Scientist: An isoleucine on one of the target's helices meets two loops of the starting nanobody at once. The target is a CYTH domain-containing protein from Nitrospirota: MSAAPLIFRKNTLIEKHQIEGNDPPGRSFSRAVLITRTATGYTAKAQYESVVVETPSLPTIAEALRHLAGQLQKIGFRRLRTRLNFRGKKYYAEKEPWVDYPDPA

The nanobody binder starts as: EVQLLESGGGLVQPGGSLRLSCAASGFDIKYYVMSWVRQAPGKGPEWVSGILLSPALTYYADSVQGRFTISRDNSKNTLYLQMNSLRAEDTAVYYCARNLLVINANDEITLVELSRGQGTLVTVSS

The predicted pose of the binder on its target:
Amino acid sequence: MSAAPLIFRKNTLIEKHQIEGNDPPGRSFSRAVLITRTATGYTAKAQYESVVVETPSLPTIAEALRHLAGQLQKIGFRRLRTRLNFRGKKYYAEKEPWVDYPDPA
Amino acid sequence: EVQLLESGGGLVQPGGSLRLSCAASGFDIKYYVMSWVRQAPGKGPEWVSGILLSPALTYYADSVQGRFTISRDNSKNTLYLQMNSLRAEDTAVYYCARNLLVINANDEITLVELSRGQGTLVTVSS
Repeated sequence: MSAAPLIFRKNTLIEKHQIEGNDPPGRSFSRAVLITRTATGYTAKAQYESVVVETPSLPTIAEALRHLAGQLQKIGFRRLRTRLNFRGKKYYAEKEPWVDYPDPA
Repeated sequence: EVQLLESGGGLVQPGGSLRLSCAASGFDIKYYVMSWVRQAPGKGPEWVSGILLSPALTYYADSVQGRFTISRDNSKNTLYLQMNSLRAEDTAVYYCARNLLVINANDEITLVELSRGQGTLVTVSS
């Protein structure tokens, strides 16, 4: 096991989004997506039961969310949409628009 | 309590077929990535096949591709492995495993084993 990395990089959780849709068996689900600011951009991470996904660091939060939706779509999640819930401690949710991620062909 | 119970092993001649079953309890298999792992005498474990949350997403080791078929019946909470065209090198104890699926920052899919059963012995011999 390598030593702990040098801590010049600060990854900070900055937002929580809600992701909704249907899991591969077809059940509705709703989970948090954690957005972390990195030295080079943003990552998105989610866990739903036995599935854990994390994106590369991407230039914008929108790109990170789209990539995460793509990862989930690859393994059979469908009808995905996200909405900002929290930025820091501030709650947004119902006043924010949903962003839809169309099912793949 | 999570339990996985394999059955269906036995003695079969080369070229024959067997169907393994894995009865699961304590969790619902449709929400997990399930896999088969085998261990031949004197060797380390070898991943054989996996089935993701969607039944259409199945994966196989090169050594069994085209001969083995993984499936599950969610209503019976049971995982299956249909093994055709069996060869002597398929002789092993076969384990059913429950897995966590991880997609990492490099878009790589990995499986982390959460539990496995006691195994069922398959012997392929003339």

How do they fit together?

Colleague: Every structure and outcome here is a computed estimate, plausible but unmeasured. Numbering runs sequentially along each chain. That isoleucine is target Ile75, touched by binder Leu52 and Leu57 in CDR2 and Ile103 in CDR3. CDR3 also pairs its backbone with the target strand around Val52.

Scientist: The first step mutates the binder with K30I, V33N, L57M and I103K. What happens?

Colleague: Lys30 and Val33, in CDR1, graze target Pro25 and Ser50 respectively, and Leu57 rests on target Ile75. Ile103 pairs backbones with target Val52 and Glu54 and packs against Val53, Gln71 and Ile75. Predicted affinity falls sharply, with no reliable binding pose. A charge in that largely hydrophobic spot is one likely cause.

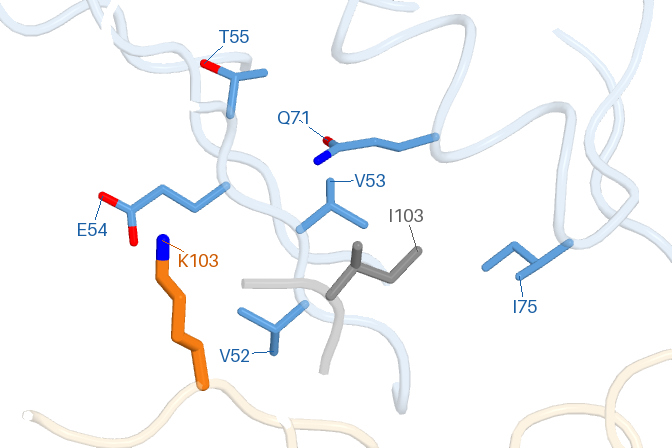
I103K overlaid on the earlier pose, with the old side chain gray, the new orange, and target Val53, Gln71, Ile75 and neighbors blue. Only one of the repeated predictions is pictured each time, with dashes for its possible hydrogen bonds; the text follows the consensus of the predictions, so the two can differ.

Scientist: What about S54D alone?

Colleague: Ser54, in CDR2, only brushes target Pro24. Predicted affinity rises, making this the baseline, the design that further mutations build on. Asp54 lightly touches target Pro24, Ile75 and Gly76, while binder Leu53 gains target Pro25 and binder Asp107 gains target Pro56. The benefit may come from how the loops settle.

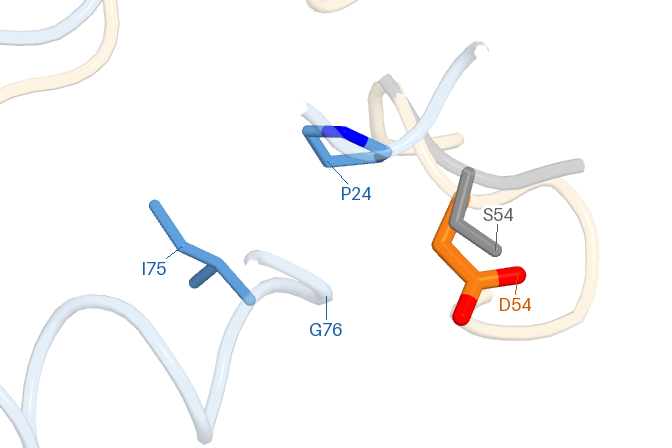
S54D beside target Pro24, Ile75 and Gly76.

Scientist: And L101R?

Colleague: Leu101, in CDR3, makes backbone hydrogen bonds with target Ser50 and Val52. There is a steep fall in predicted affinity, and no dependable pose. Arginine has the same backbone groups, so its long, charged side chain probably fits poorly here.

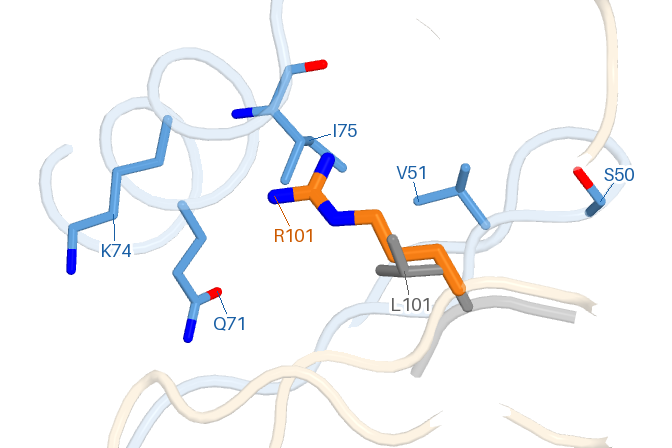
L101R overlaid on the earlier pose, near target Val51, Lys74 and Ile75.

Scientist: What does Y31F do?

Colleague: Tyr31, in CDR1, lies against target Pro25 and Arg27 and has a backbone hydrogen bond to Ser50. Predicted affinity falls. Phe31 merely skims target Glu49 and Ser50, and binder Asp107 loses target Pro56. In this setting, the hydroxyl may help seat the ring.

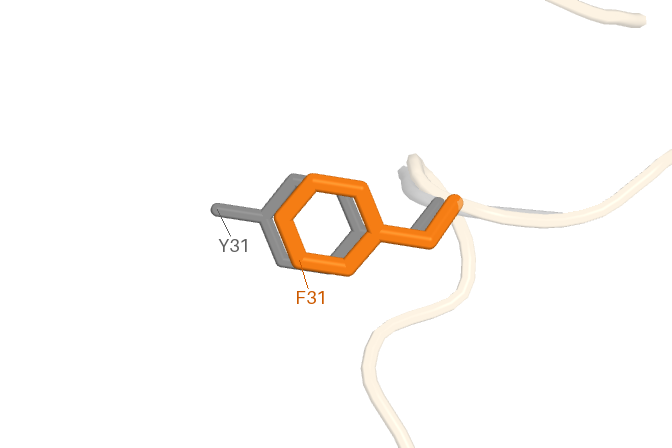
Y31F with the old binder overlaid on the new pose and no target residue close enough to draw.

Scientist: Suppose we combine Y31L, L101K, I103W and D107T.

Colleague: That replaces the ring on target Pro25, both strand-pairing residues, and Asp107, which hydrogen-bonds to His67 and Gln71 on the target helix. Predicted affinity falls a long way, and the binder cannot be placed with confidence. With so many contacts altered, no single mutation takes the blame.

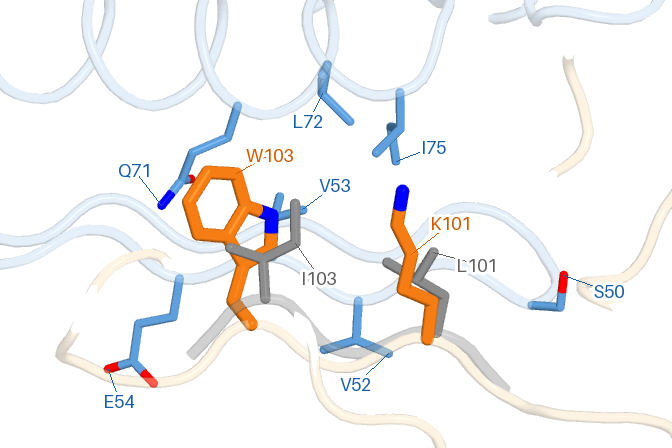
I103W and L101K overlaid on the earlier pose, near target Ser50, Val53, Leu72 and Ile75.

Scientist: How about L53R, L100I, I103W and N104F?

Colleague: Leu53 covers target Pro24 and Pro25, and Leu100 covers target Ser50 and Val52. Ile103 bridges strand and helix, while Asn104 grazes target Glu54 and Gln71. This step brings a large fall in predicted affinity, with no trustworthy pose. Tryptophan may be too bulky, though its effect is not isolated.

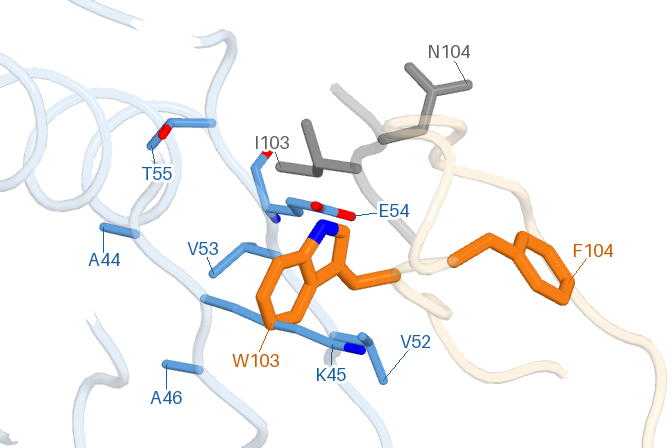
I103W and N104F overlaid on the earlier pose, near target Lys45, Val53 and Glu54.

Scientist: And L53Q, L100K, A105T and D107G?

Colleague: Besides those two leucines, this changes Ala105, on target Glu54, and the helix-bonding Asp107. Predicted affinity falls. Gln53 keeps target Pro24 and hydrogen-bonds to Ser50, Lys100 retains leucine's contacts, and Thr105 adds target Thr55. Gly107 only brushes target Gln71, so the lost helix bonds may outweigh the additions.

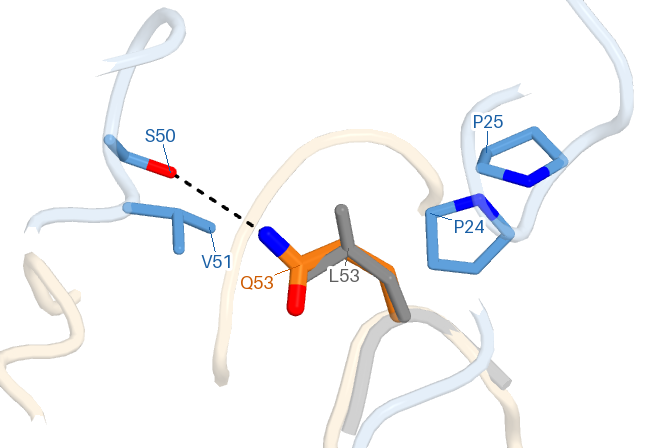
L53Q beside target Pro24, Pro25, Ser50 and Val51.

Scientist: What comes of Y31F, V33A, L53Q and L100R?

Colleague: Tyr31 sits on target Pro25 and Arg27, and binder Val33 has no stable contact. The leucines cover target Pro24, Pro25, Ser50 and Val52. Predicted affinity rises greatly, and this becomes the baseline. Phe31 now keeps tyrosine's contacts, Gln53 rests on target Pro24, and Arg100 on target Val52, while binder Asp107 loses target Pro56. These contacts don't explain the gain. Since Y31F alone is unfavorable, its effect may depend on its neighbors.

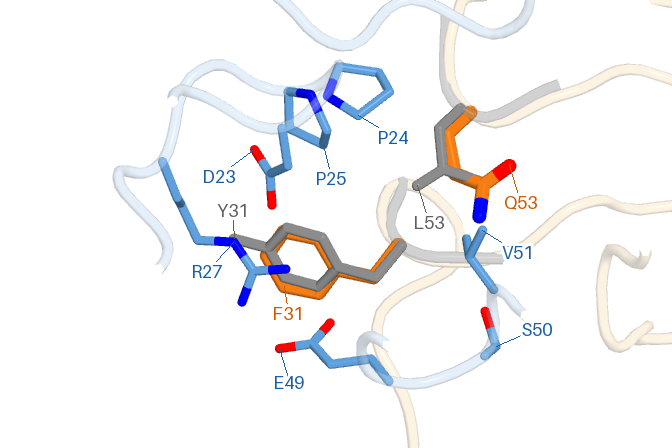
Y31F and L53Q beside target Pro24, Pro25, Arg27 and Ser50.

Scientist: From there, what about R100K, V102I, A105T and D107G?

Colleague: Arg100 leans on target Val52, which binder Val102 grazes. Ala105 skims target Glu54 through Pro56, and Asp107 bonds to the helix. Predicted affinity falls heavily. Thr105 packs against target Glu54 and Thr55, but binder Lys100, Ile102 and Gly107 make only glancing contact. Losing the arginine's packing and the aspartate's bonds probably both matter.

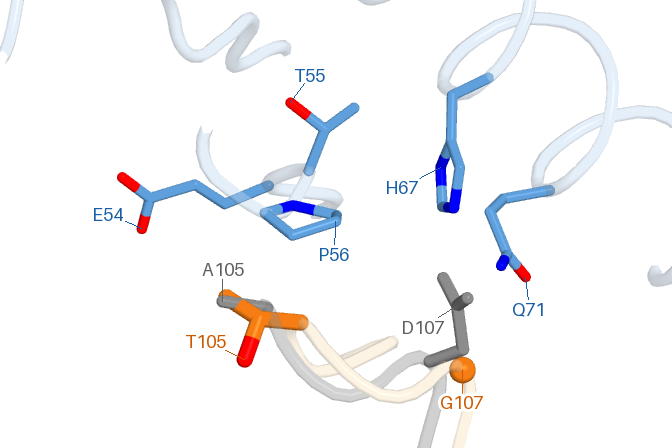
A105T and D107G beside target Glu54, Thr55, His67 and Gln71.

Scientist: And N99D with V102I, A105T and D107G?

Colleague: Asn99, in CDR3, just reaches target Ser50, and the others start as before. The result is a fall in predicted affinity. Asp99 and Ile102 remain peripheral, and Thr105 packs as in the previous step. Gly107 makes a backbone hydrogen bond to target Lys74, apparently a poor replacement for the aspartate's bonds.

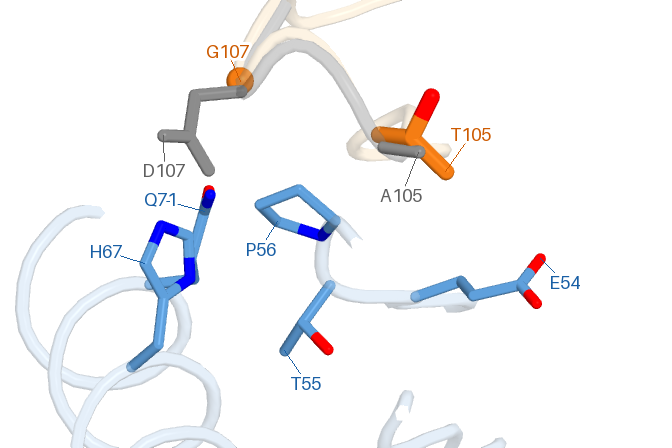
A105T and D107G with target Glu54 through Pro56, His67 and Gln71.

Scientist: What do L101I, V102L, I103M and I109L do?

Colleague: Leu101 and Ile103 pair with the strand, and both touch target Ile75. Val102 grazes target Val52, and Ile109 grazes target Lys74 and Ile75. Predicted affinity falls sharply. The backbone pairing survives, even extending to binder Ala105, and Leu102 takes over from Arg100 on target Val52. But binder Ile101 and Met103 both lose target Ile75, suggesting that side-chain shape matters beyond hydrophobicity.

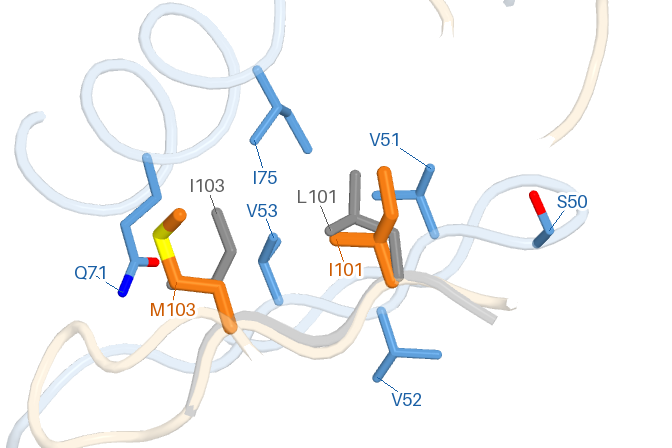
I103M and L101I beside target Val51, Val53, Gln71 and Ile75.

Scientist: And V112I?

Colleague: Val112, in CDR3, has no lasting target contact. Predicted affinity is essentially unchanged, and the baseline stays. Isoleucine makes no steady contact either, which probably explains it.

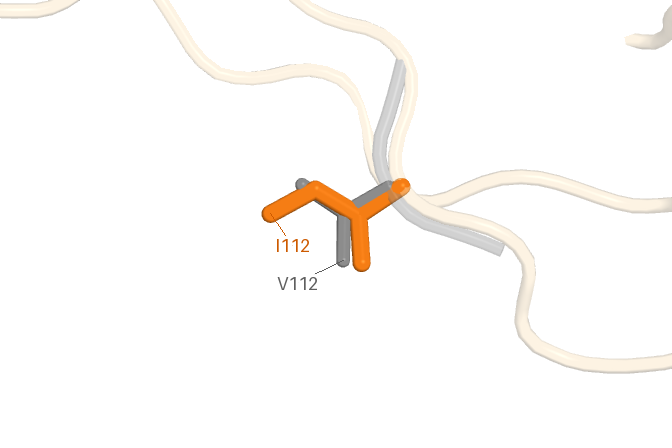
V112I, with no target residue close enough to draw.

Scientist: How do F31N, A105S, D107G and L114E fare?

Colleague: Phe31 lies on target Pro25 and Arg27. In CDR3, Ala105 skims the surface, Asp107 holds the helix, and Leu114 has no steady partner. Predicted affinity falls steeply. Asn31 keeps only target Arg27, Ser105 meets target Pro56, and Gly107 loses the helix bonds. Weakening two separate anchors is the likely cost.

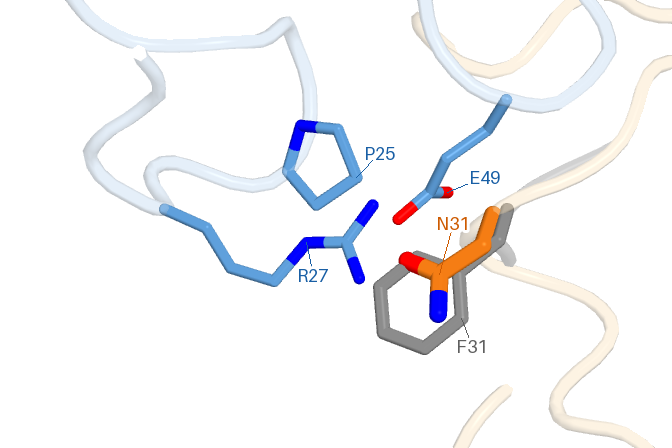
F31N beside target Pro25, Arg27 and Glu49.

Scientist: What about F31Y, A56S, L57I and L114E?

Colleague: Phe31 starts as before and Leu57 touches target Ile75, while binder Ala56 and Leu114 lack stable contacts. Predicted affinity holds about level, so the baseline is kept. Tyr31 and Ile57 preserve the packing, though the backbone bond to target Ser50 goes. Either ring seems acceptable in this setting.

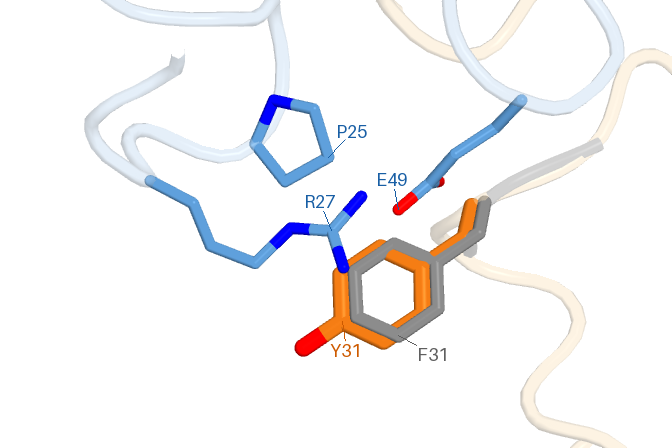
F31Y beside target Pro25, Arg27 and Glu49.

Scientist: And D28I, A105T, E108R and T110I?

Colleague: Ala105 lightly touches target Glu54 through Pro56. Asp28 in CDR1 and Glu108 and Thr110 in CDR3 have no regular partners. Predicted affinity rises, giving a new baseline. Only Thr105 gains contact, packing against target Glu54 and Thr55. Its larger side chain may help when binder Asp107 is retained, though the other mutations, which remove negative charge, could contribute.

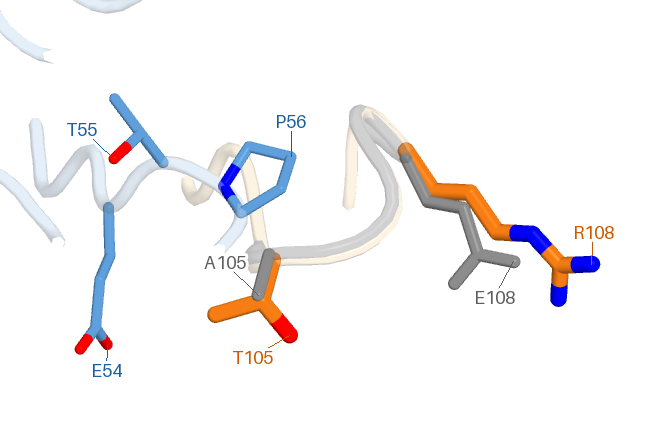
A105T and E108R with target Glu54, Thr55 and Pro56.

Scientist: What follows from F31E, R100E, I103L and N104R?

Colleague: Phe31 covers target Pro25 and Arg27, and Arg100 meets target Val52. Ile103 spans strand and helix, both of which binder Asn104 brushes. Predicted affinity falls far, leaving no credible pose. The glutamates may suit those packing sites poorly, and leucine may be the wrong shape.

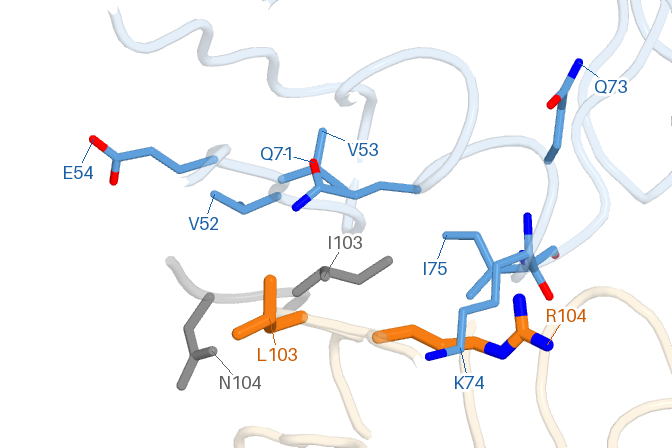
I103L and N104R overlaid on the earlier pose, near target Val53, Glu54, Gln71 and Ile75.

Scientist: And F31L, Y32W, L57V and R100P?

Colleague: The old residues rest on target Pro25 and Arg27, Ser50, Ile75 and Val52, respectively. The fall in predicted affinity is large, and the pose is unresolved. Proline might distort the backbone beside the paired strand, but any of these mutations could contribute.

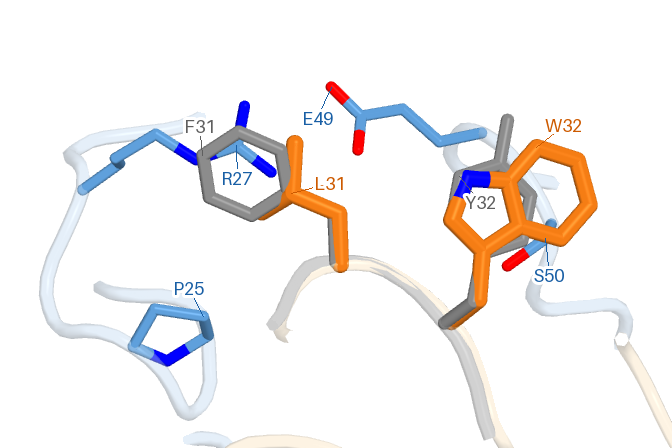
F31L and Y32W overlaid on the earlier pose, near target Pro25, Arg27, Glu49 and Ser50.

Scientist: Which design comes out best?

Colleague: The one carrying D28I, Y31F, V33A, L53Q, S54D, L100R, A105T, E108R and T110I, with a confidently modelled interface and predicted affinity far above the start: EVQLLESGGGLVQPGGSLRLSCAASGFIIKFYAMSWVRQAPGKGPEWVSGILQDPALTYYADSVQGRFTISRDNSKNTLYLQMNSLRAEDTAVYYCARNRLVINTNDRIILVELSRGQGTLVTVSS

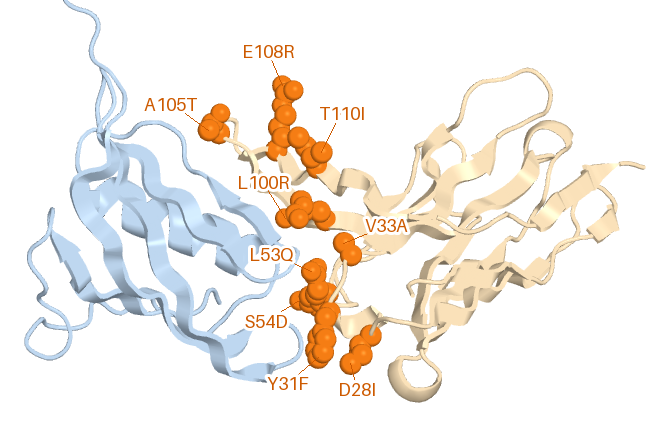
The final complex, with the target pale blue, the binder pale orange and the mutated side chains as orange spheres.

Scientist: So what does this target want from a binder?

Colleague: The predictions favor a CDR3 backbone paired with target Ser50, Val52 and Glu54, with binder Leu101 and Ile103 joining Leu52, Leu57 and Ile109 in a hydrophobic cluster around target Ile75. They favor an aromatic ring at binder position 31 against target Pro25 and Arg27, and binder Asp107 hydrogen-bonded to target His67 and Gln71. On the binder, Asp54 is favored as a single mutation, while Gln53, Arg100 and Thr105 have support only in combinations. Avoid charged or reshaped side chains at 101 and 103, nonaromatic ones at 31, and glycine at 107, remembering that most of these warnings come from steps with several mutations.